Designing a minibinder against a TIGR01244 family phosphatase from Cellvibrionales

Target sequence: MIYLFVREQELAMTTNPIMHLTEKVSVMGQVSPEQIAALKAEGFTTVMCNRPDHEDPGQPTMDELAGACEEYGLRFVRYPLTMMNFPGDDVAGMAEEFEPETGKVLAYCRTGTRSANLWILTLAGDARLTAFAAAERYGINTMSARQLG

Starting binder: MTIEEAKKQIDSMDGQDQEIRKILSAKSKEEFEKRKDEFLEEFKKRYPDFLEAMKEYVIEKYLEAEKAKQ

Here is the predicted structure of the unmutated complex.
């Protein structure tokens, strides 16, 4: 029983890796509450959720993630995005959230794709071009940012 | 970019499968066409360069779903 649980956690980390786009900004697919302690230990101070509740069965809710973040002293930012509302109404506010004074930001959605595209749109000029390259090195589909940027 | 290349990008978008499922859950061809047209109108506002590819993509997914019932 315990061996299978540890094995399942290892497989989840292998199939849902953190994609480090810069030293301070990373994206990934769905985060579980159990992963928050490890994220804190890696230096993350902000977790941003870009996924609406109830997209898939068994999906942890934003409230569950917020509770785990509060327990470990991380800031939790709620900015859910869908294909049809992207990039949301407050890209400027999210630009500030991607630049915490200390620590690092992890943004997540179902696969990390919405989060990465949002981040690209918070940047301008050469920084945006560099951000495209960083995301594309991970094979992230940047169609949304290219169409809306 | 070719329409086939554009369809490959659509296929790897996050969320397109959820939107397609909503369209394909239509109970009649008339309802399917209405949902498709409404979706494409909103899609065009955001992704105009991909509109023609998305039109083909939706139809292909519909035909795949109909064939799977056989």
């Amino acid at each position: 029983m315990i061996y299978l649980f540890v094995r399942e956690q290892e497989l989840a980390m292998t199939t849902n890796p953190i994609m480090h786009l810069t030293e301070k900004v990373s994206v990934m697919g769905q985060v579980s509450p159990e992963q928050i302690a490890a994220l804190k230990a890696e230096g993350f101070t902000t977790v941003m959720c870009n996924r609406p509740d109830h997209e898939d069965p068994g999906q942890p809710t934003m409230d569950e993630l917020a509770g785990a973040c509060e327990e470990y002293g991380l800031r939790f930012v709620r900015y859910p995005l869908t294909m049809m509302n992207f990039p949301g109404d407050d890209v400027a506010g999210m630009a500030e959230e991607f630049e915490p004074e200390t620590g690092k930001v992890l943004a997540y959605c179902r696969t990390g794709t919405r989060s990465a595209n949002l981040w690209i749109l918070t940047l301008a000029g050469d920084a945006r071009l560099t951000a495209f390259a960083a995301a594309e090195r991970y094979g992230i589909n940047t169609m949304s940012a290219r169409q809306l940027g | 970019m070719t329409i086939e290349e554009a369809k490959k990008q659509i296929d790897s978008m996050d969320g397109q499968d959820q939107e397609i499922r909503k369209i394909l859950s239509a109970k009649s061809k008339e309802e399917f066409e209405k949902r498709k047209d409404e979706f494409l109108e909103e899609f065009k506002k955001r992704y105009p360069d991909f509109l023609e590819a998305m039109k083909e993509y939706v139809i292909e997914k519909y035909l795949e779903a109909e064939k799977a019932k056989q």

Every structure and binding outcome here is a computer prediction, with no laboratory measurement behind it.

1. What does p.Ser12Leu + p.Arg46Met do to the starting design? Predicted affinity falls sharply. In the binder's first helix, Ser12 hydrogen-bonds to target Asn141, while in its third, Arg46 lies against target Met84 and bonds to that residue's backbone. Neither greasy replacement can supply such bonds, and the variant cannot be placed on the target reliably. Either change could be responsible.

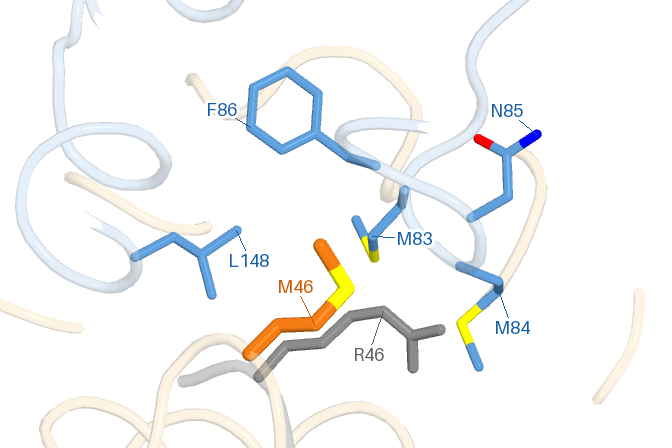
The change p.Arg46Met near target Met83, Met84 and Asn85, with the old side chain gray, the new one orange and target residues blue, as in all the close-ups. Dashes in these pictures mark polar contacts in a single prediction; the text follows the consensus of the predictions, so the two can differ.

2. How does p.Tyr47Asp, in a binder loop, compare? It comes out far behind in the prediction. The tyrosine rests on target Met143, Ser144 and Gln147, and with aspartate the binding arrangement becomes uncertain. A short, charged side chain is probably a poor cover for a surface that suits a broad ring.

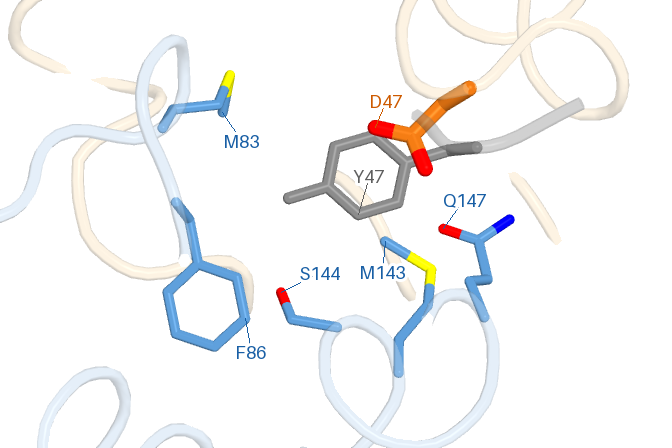
The change p.Tyr47Asp with target Met83, Met143, Ser144 and Gln147.

3. And if the starting design takes p.Asp17Gln + p.Pro48His? The result is expected to be a much weaker binder. Asp17, in the second helix, forms a salt bridge with target Arg110, whereas Pro48, in the fourth, only grazes target Gln147. No dependable complex emerges. Losing the charge is a plausible cause, though losing proline's rigidity may also matter.

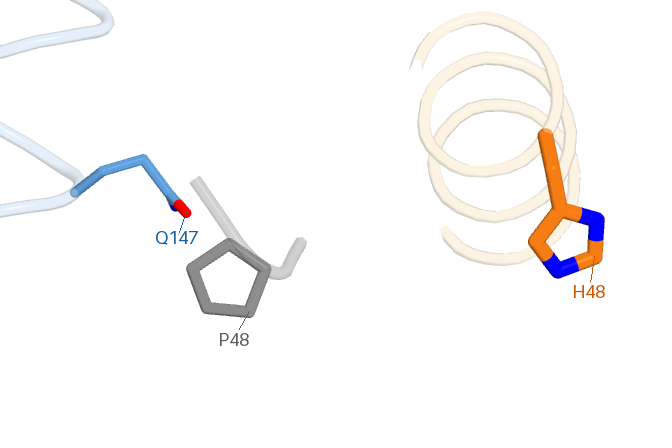
The change p.Pro48His beside target Gln147, with the variant overlaid on the earlier design's pose.

4. Where does p.Gln18Tyr + p.Leu63Glu leave the binder? This design comes out ahead in the prediction and becomes the incumbent, the best so far, carrying both changes forward. Gln18 in the second helix hardly reaches target Glu55 and Asp56, but Tyr18 settles against Glu55. Position 63, in the fourth helix, makes no lasting contact either way. The ring's added surface is the likelier explanation, although the changes are not tested separately.

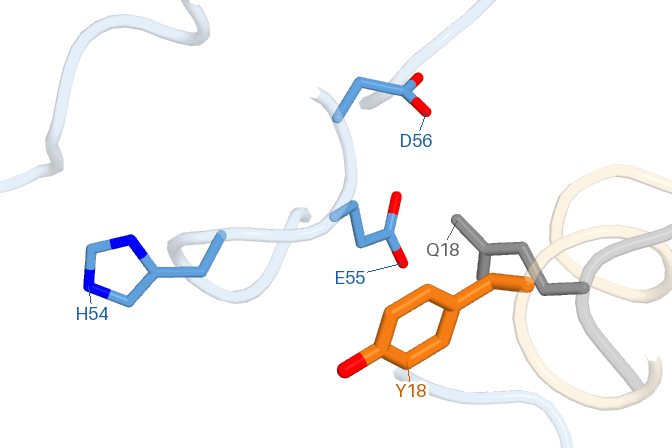
The change p.Gln18Tyr with target His54, Glu55 and Asp56.

5. What about p.Glu19Tyr, one position along? It is computed to be highly unfavorable. Glu19 lies on target Met83, and the tyrosine covers Met84 too. Meanwhile binder Tyr18 leaves target Glu55, and binder Arg46 trades target Leu148 for Met84. The bulky ring may gain its contact at the expense of the fit elsewhere.

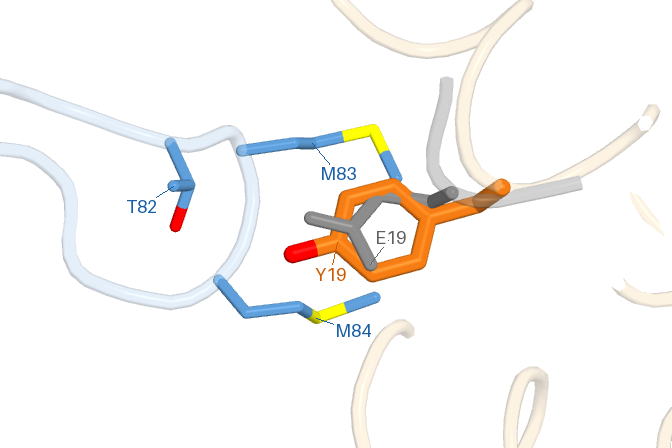
The change p.Glu19Tyr with target Thr82, Met83 and Met84.

6. How does the incumbent respond to p.Asp17Ser? Its predicted affinity falls. The salt bridge to target Arg110 dwindles to a glancing touch, and binder Asp49 loses a hydrogen bond to target Gln147. Serine, like glutamine in design 3, is polar but uncharged, which suggests that the negative charge is what suits this arginine.

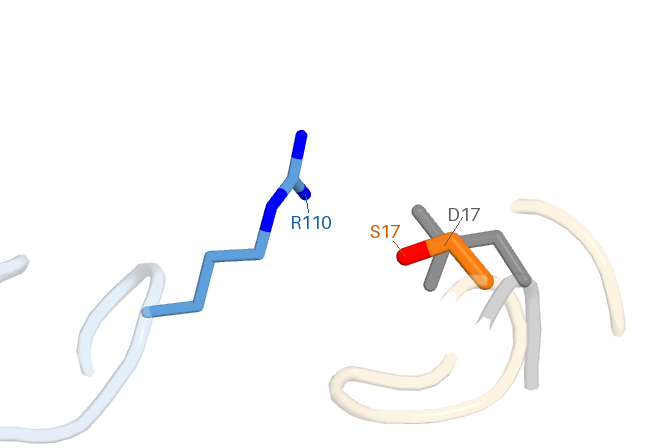
The change p.Asp17Ser beside target Arg110.

7. What follows from p.Asp49Gly in the fourth helix? Predicted affinity is about the same, and the incumbent stays. Asp49 leans on target Gln147 and hydrogen-bonds to it, while glycine keeps no regular contact. A hydrogen bond can evidently appear in a model yet contribute little, perhaps because water serves both partners equally well.

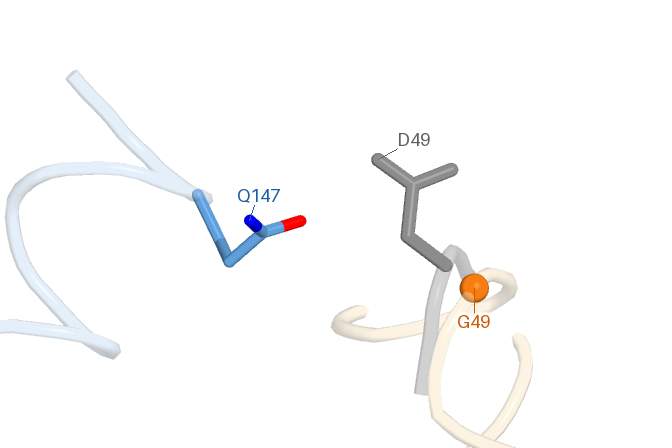
The change p.Asp49Gly beside target Gln147.

8. What does the pair p.Glu19Tyr + p.Phe32Tyr bring? It is predicted to destabilize the complex severely. Tyr19 now hydrogen-bonds to target Thr82 and lies across Thr82, Met83 and Met84, but binder Arg46 slips off target Asn85 and Leu148. Position 32, in the third helix, stays clear of the target. Given design 5, Tyr19 alone could account for the loss, despite its extra contacts.

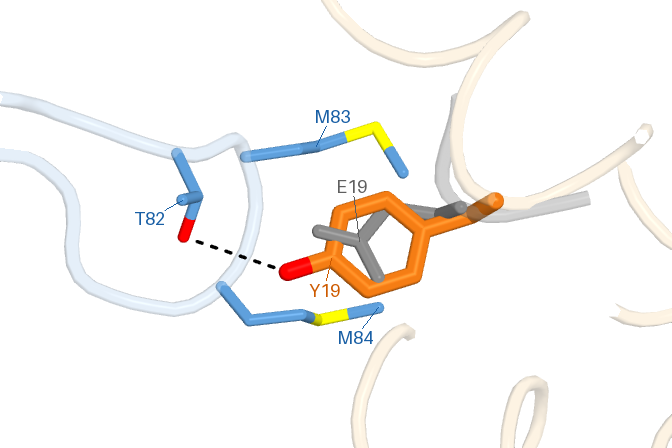
The change p.Glu19Tyr with target Thr82, Met83 and Met84.

9. Does p.Asp49Gln alter the picture? It comes out level with the incumbent in the prediction and is not kept. The longer, neutral side chain merely brushes target Gln147, giving up the aspartate's hydrogen bond and close fit. As with glycine, that contact seems dispensable.

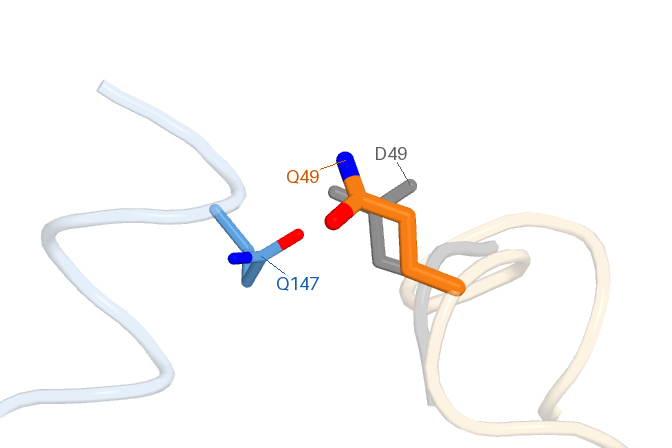
The change p.Asp49Gln beside target Gln147.

10. How does p.Asp17Ser + p.Tyr57Phe fare? This design is expected to be a weaker binder than the incumbent. Ser17 again cannot replace the salt bridge to target Arg110, and position 57, in the fourth helix, has no sustained contact with or without its hydroxyl. The result resembles design 6, pointing to the missing charge.

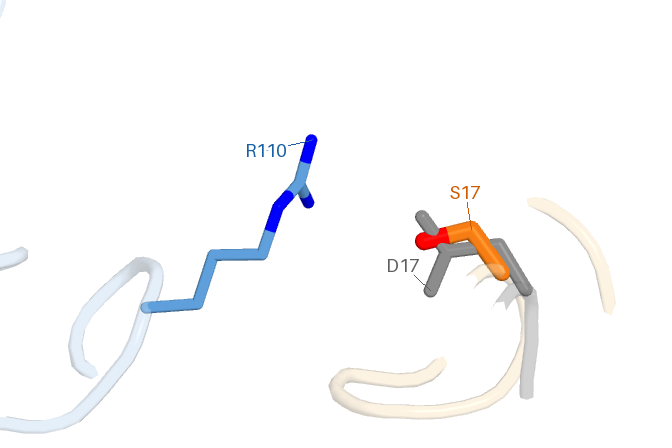
The change p.Asp17Ser beside target Arg110.

11. And what of p.Asp49Asn? It is computed to be roughly neutral, so the incumbent stands. Asparagine keeps the aspartate's size but not its charge, and makes only faint contact with target Gln147. Together with glycine and glutamine, it suggests that this position demands neither a charge nor a particular length.

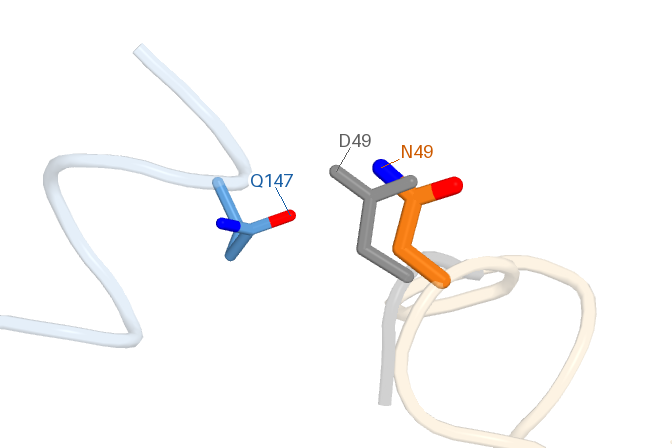
The change p.Asp49Asn beside target Gln147.

12. What comes of p.Ala6Met in the first helix? Predicted affinity rises, and Met6 joins the incumbent. Neither alanine nor methionine touches the target consistently, and binder Asp49 even loses a hydrogen bond to target Gln147, so the contacts do not explain the gain. Better packing within the binder is one untested possibility.

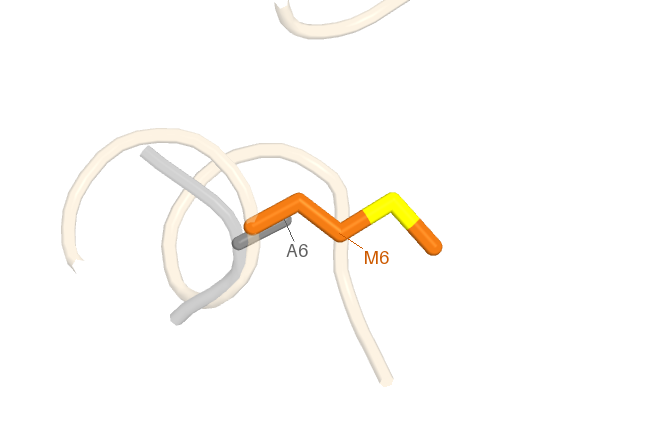
The change p.Ala6Met, with no target residue near enough to be drawn.

13. What is the effect of p.Asp14Glu + p.Phe43Val? The pair is computed to be strongly unfavorable. Asp14, in the loop after the first helix, nestles among target Arg110, Thr111, Thr113 and Arg114, hydrogen-bonding to Thr111 and pairing with the charge of Arg114. Glutamate keeps these contacts and adds backbone bonds. In the third helix, however, Val43 scarcely reaches target Met83, where Phe43 rested, and binder Gln16 also loses Met83. Poorer cover of that methionine may be the cost, though the longer acid cannot be cleared of blame.

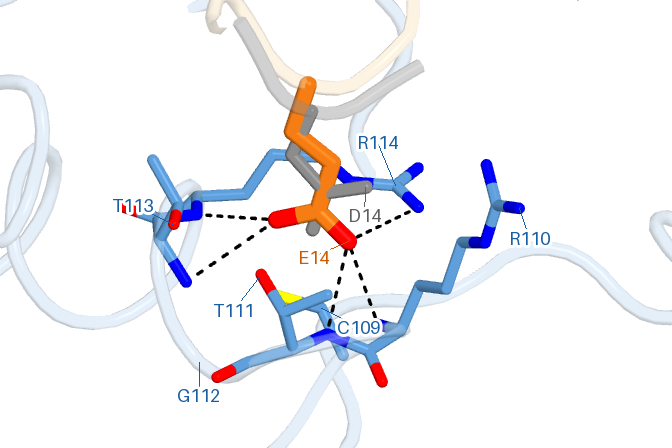
The change p.Asp14Glu with the target stretch from Cys109 to Arg114.

14. Where does p.Glu19Ala + p.Glu42Asp land? It finishes behind the incumbent in the prediction. Alanine is almost out of reach of target Met83, on which Glu19 lay, and binder Phe43 loses that methionine too. Asp42, in the third helix, still meets target Met84 as the glutamate did. Thinner packing around Met83 seems the likelier cause, but both side chains shrink at once.

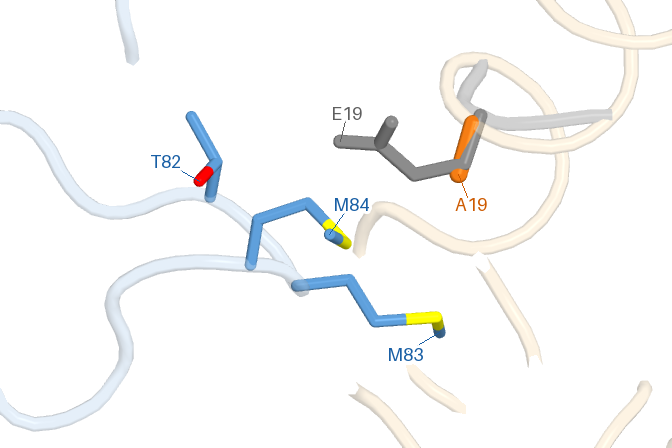
The change p.Glu19Ala with target Thr82, Met83 and Met84.

15. What happens with p.Gln16Phe in the second helix? The change is predicted to stabilize the complex, and this design takes over as the incumbent. Gln16 lies against target Met83 alone, whereas Phe16 spans Met83 and Met143. Binder Ile10 also gains target Met143, and binder Met13 gains target Thr113 and Asn141, though a few contacts lapse, including binder Glu19 with Met83. Aromatic rings pair well with methionine, so a fuller hydrophobic cluster probably explains the gain.

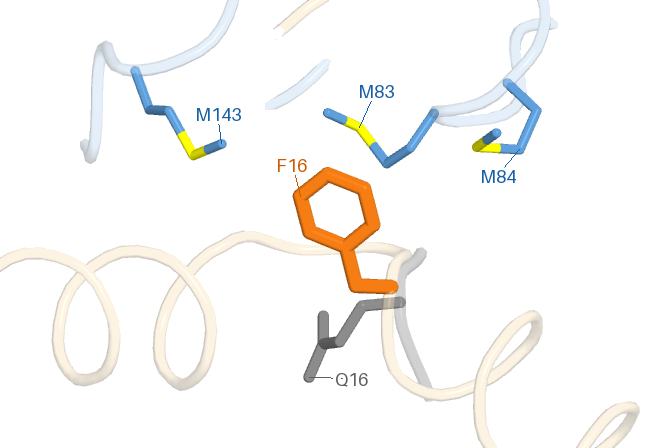
The change p.Gln16Phe with target Met83, Met84 and Met143.

16. How is p.Asp17Trp + p.Glu19Met received? Predicted affinity drops steeply. In the incumbent, Asp17 pairs with target Arg110 and Glu19 now rests on target Met84, but the variant finds no convincing position. Two acids give way to hydrophobic residues, so the blame cannot be divided, although every design lacking Asp17 has lost ground.

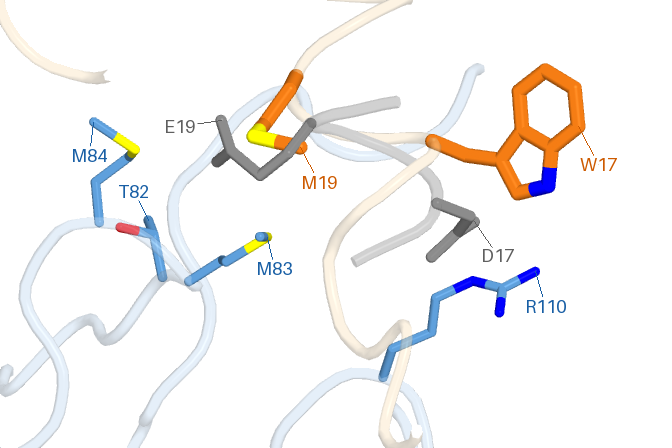
The changes p.Asp17Trp + p.Glu19Met with target Thr82, Met83, Met84 and Arg110.

17. What does p.Phe43Arg do? It is predicted to destabilize the complex greatly. Phe43 now sits against target Met143, and with arginine the modelled docking is no longer trustworthy. A charge is probably costly among these methionines. With the valine of design 13, this suggests that the position needs both bulk and hydrophobic character.

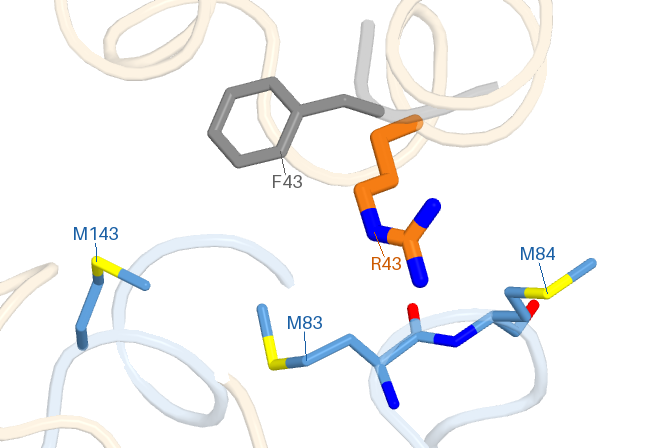
The change p.Phe43Arg with target Met83, Met84 and Met143.

18. And with p.Phe39Ala + p.Glu42Leu, both in the third helix? The design comes out well behind in the prediction, by a wide margin. Phe39 presses on target Met84, which alanine hardly reaches, while Leu42 meets that methionine more fully than Glu42 did. Binder Tyr18 also loses its hydrogen bonds to target Arg51 and Asp56. The leucine may be unable to make up for the missing ring, though neither change is isolated.

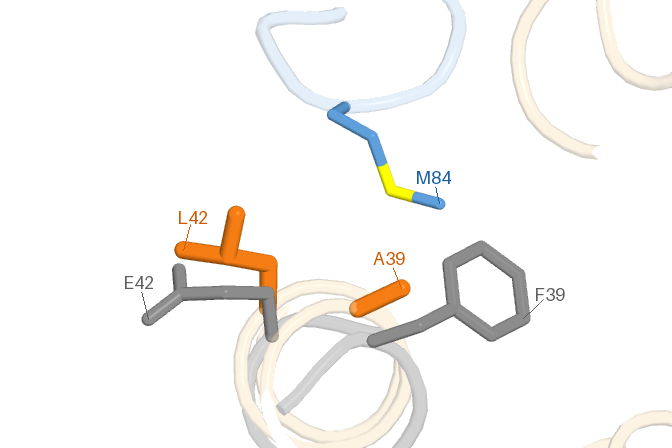
The changes p.Phe39Ala + p.Glu42Leu beside target Met84.

19. How does p.Gln9Lys + p.Ser12Glu, in the first helix, turn out? It is expected to be a far weaker binder. Lys9 keeps the hydrogen bond that the binder's backbone makes to target Asn141, but Glu12 loses the one made by serine. Binder Tyr18 again parts from target Arg51 and Asp56. Considered with design 1, this hints that position 12 suits a small hydroxyl, although serine is never replaced alone.

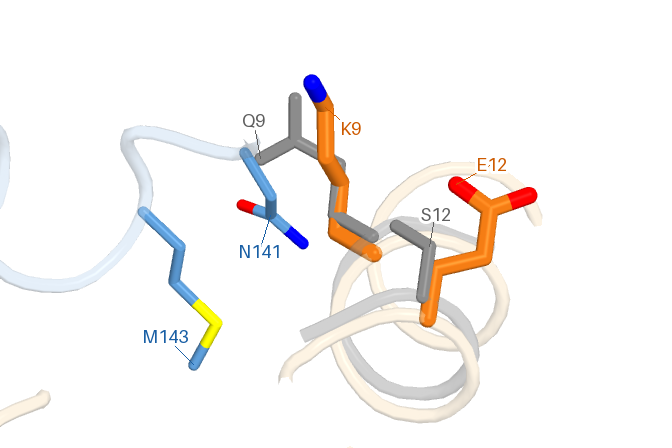
The changes p.Gln9Lys + p.Ser12Glu with target Asn141 and Met143.

The best overall is design 15, which carries p.Ala6Met + p.Gln16Phe + p.Gln18Tyr + p.Leu63Glu. Its interface is modelled with confidence, and its predicted affinity is far above that of the starting design.

Final binder: MTIEEMKKQIDSMDGFDYEIRKILSAKSKEEFEKRKDEFLEEFKKRYPDFLEAMKEYVIEKYEEAEKAKQ

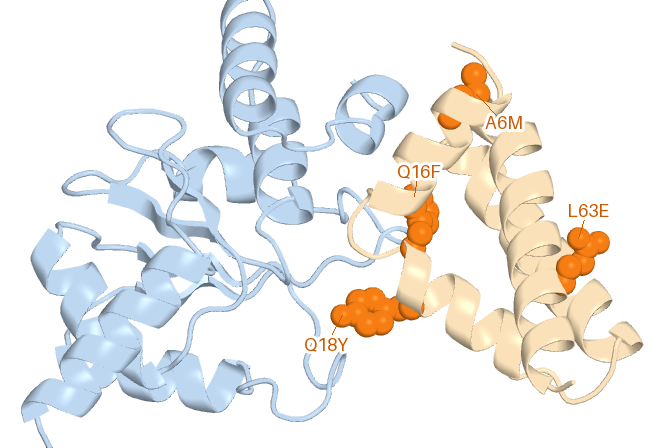
The whole final complex, with the target pale blue, the binder pale orange and side chains that differ from the start shown as orange spheres.

What, then, does this target want from a binder? The predictions favor large hydrophobic side chains over target Met83, Met84 and Met143, supplied by binder Met13, Phe16, Phe39, Phe43, Tyr47 and Phe50. Single changes support the rings at 16, 43 and 47 most directly. Beside that cluster they favor acids facing the target's arginines: binder Asp17 against Arg110, and Asp14 against Arg110 and Arg114.

Around the edges, on evidence from paired changes, they favor binder Ser12 bonding to target Asn141, Arg46 bonding to the target backbone at Met84 and Phe86, and Tyr18, which in the final model bonds to target Arg51, Asp56 and Arg110. Binder position 49 is tolerant, and Met6 is favored without any lasting target contact.

The predictions argue against putting a charge in place of the rings at binder positions 43 and 47, shrinking those at 39 and 43, removing the acid at 17, or placing tyrosine at 19, where extra contacts come with much weaker predicted binding.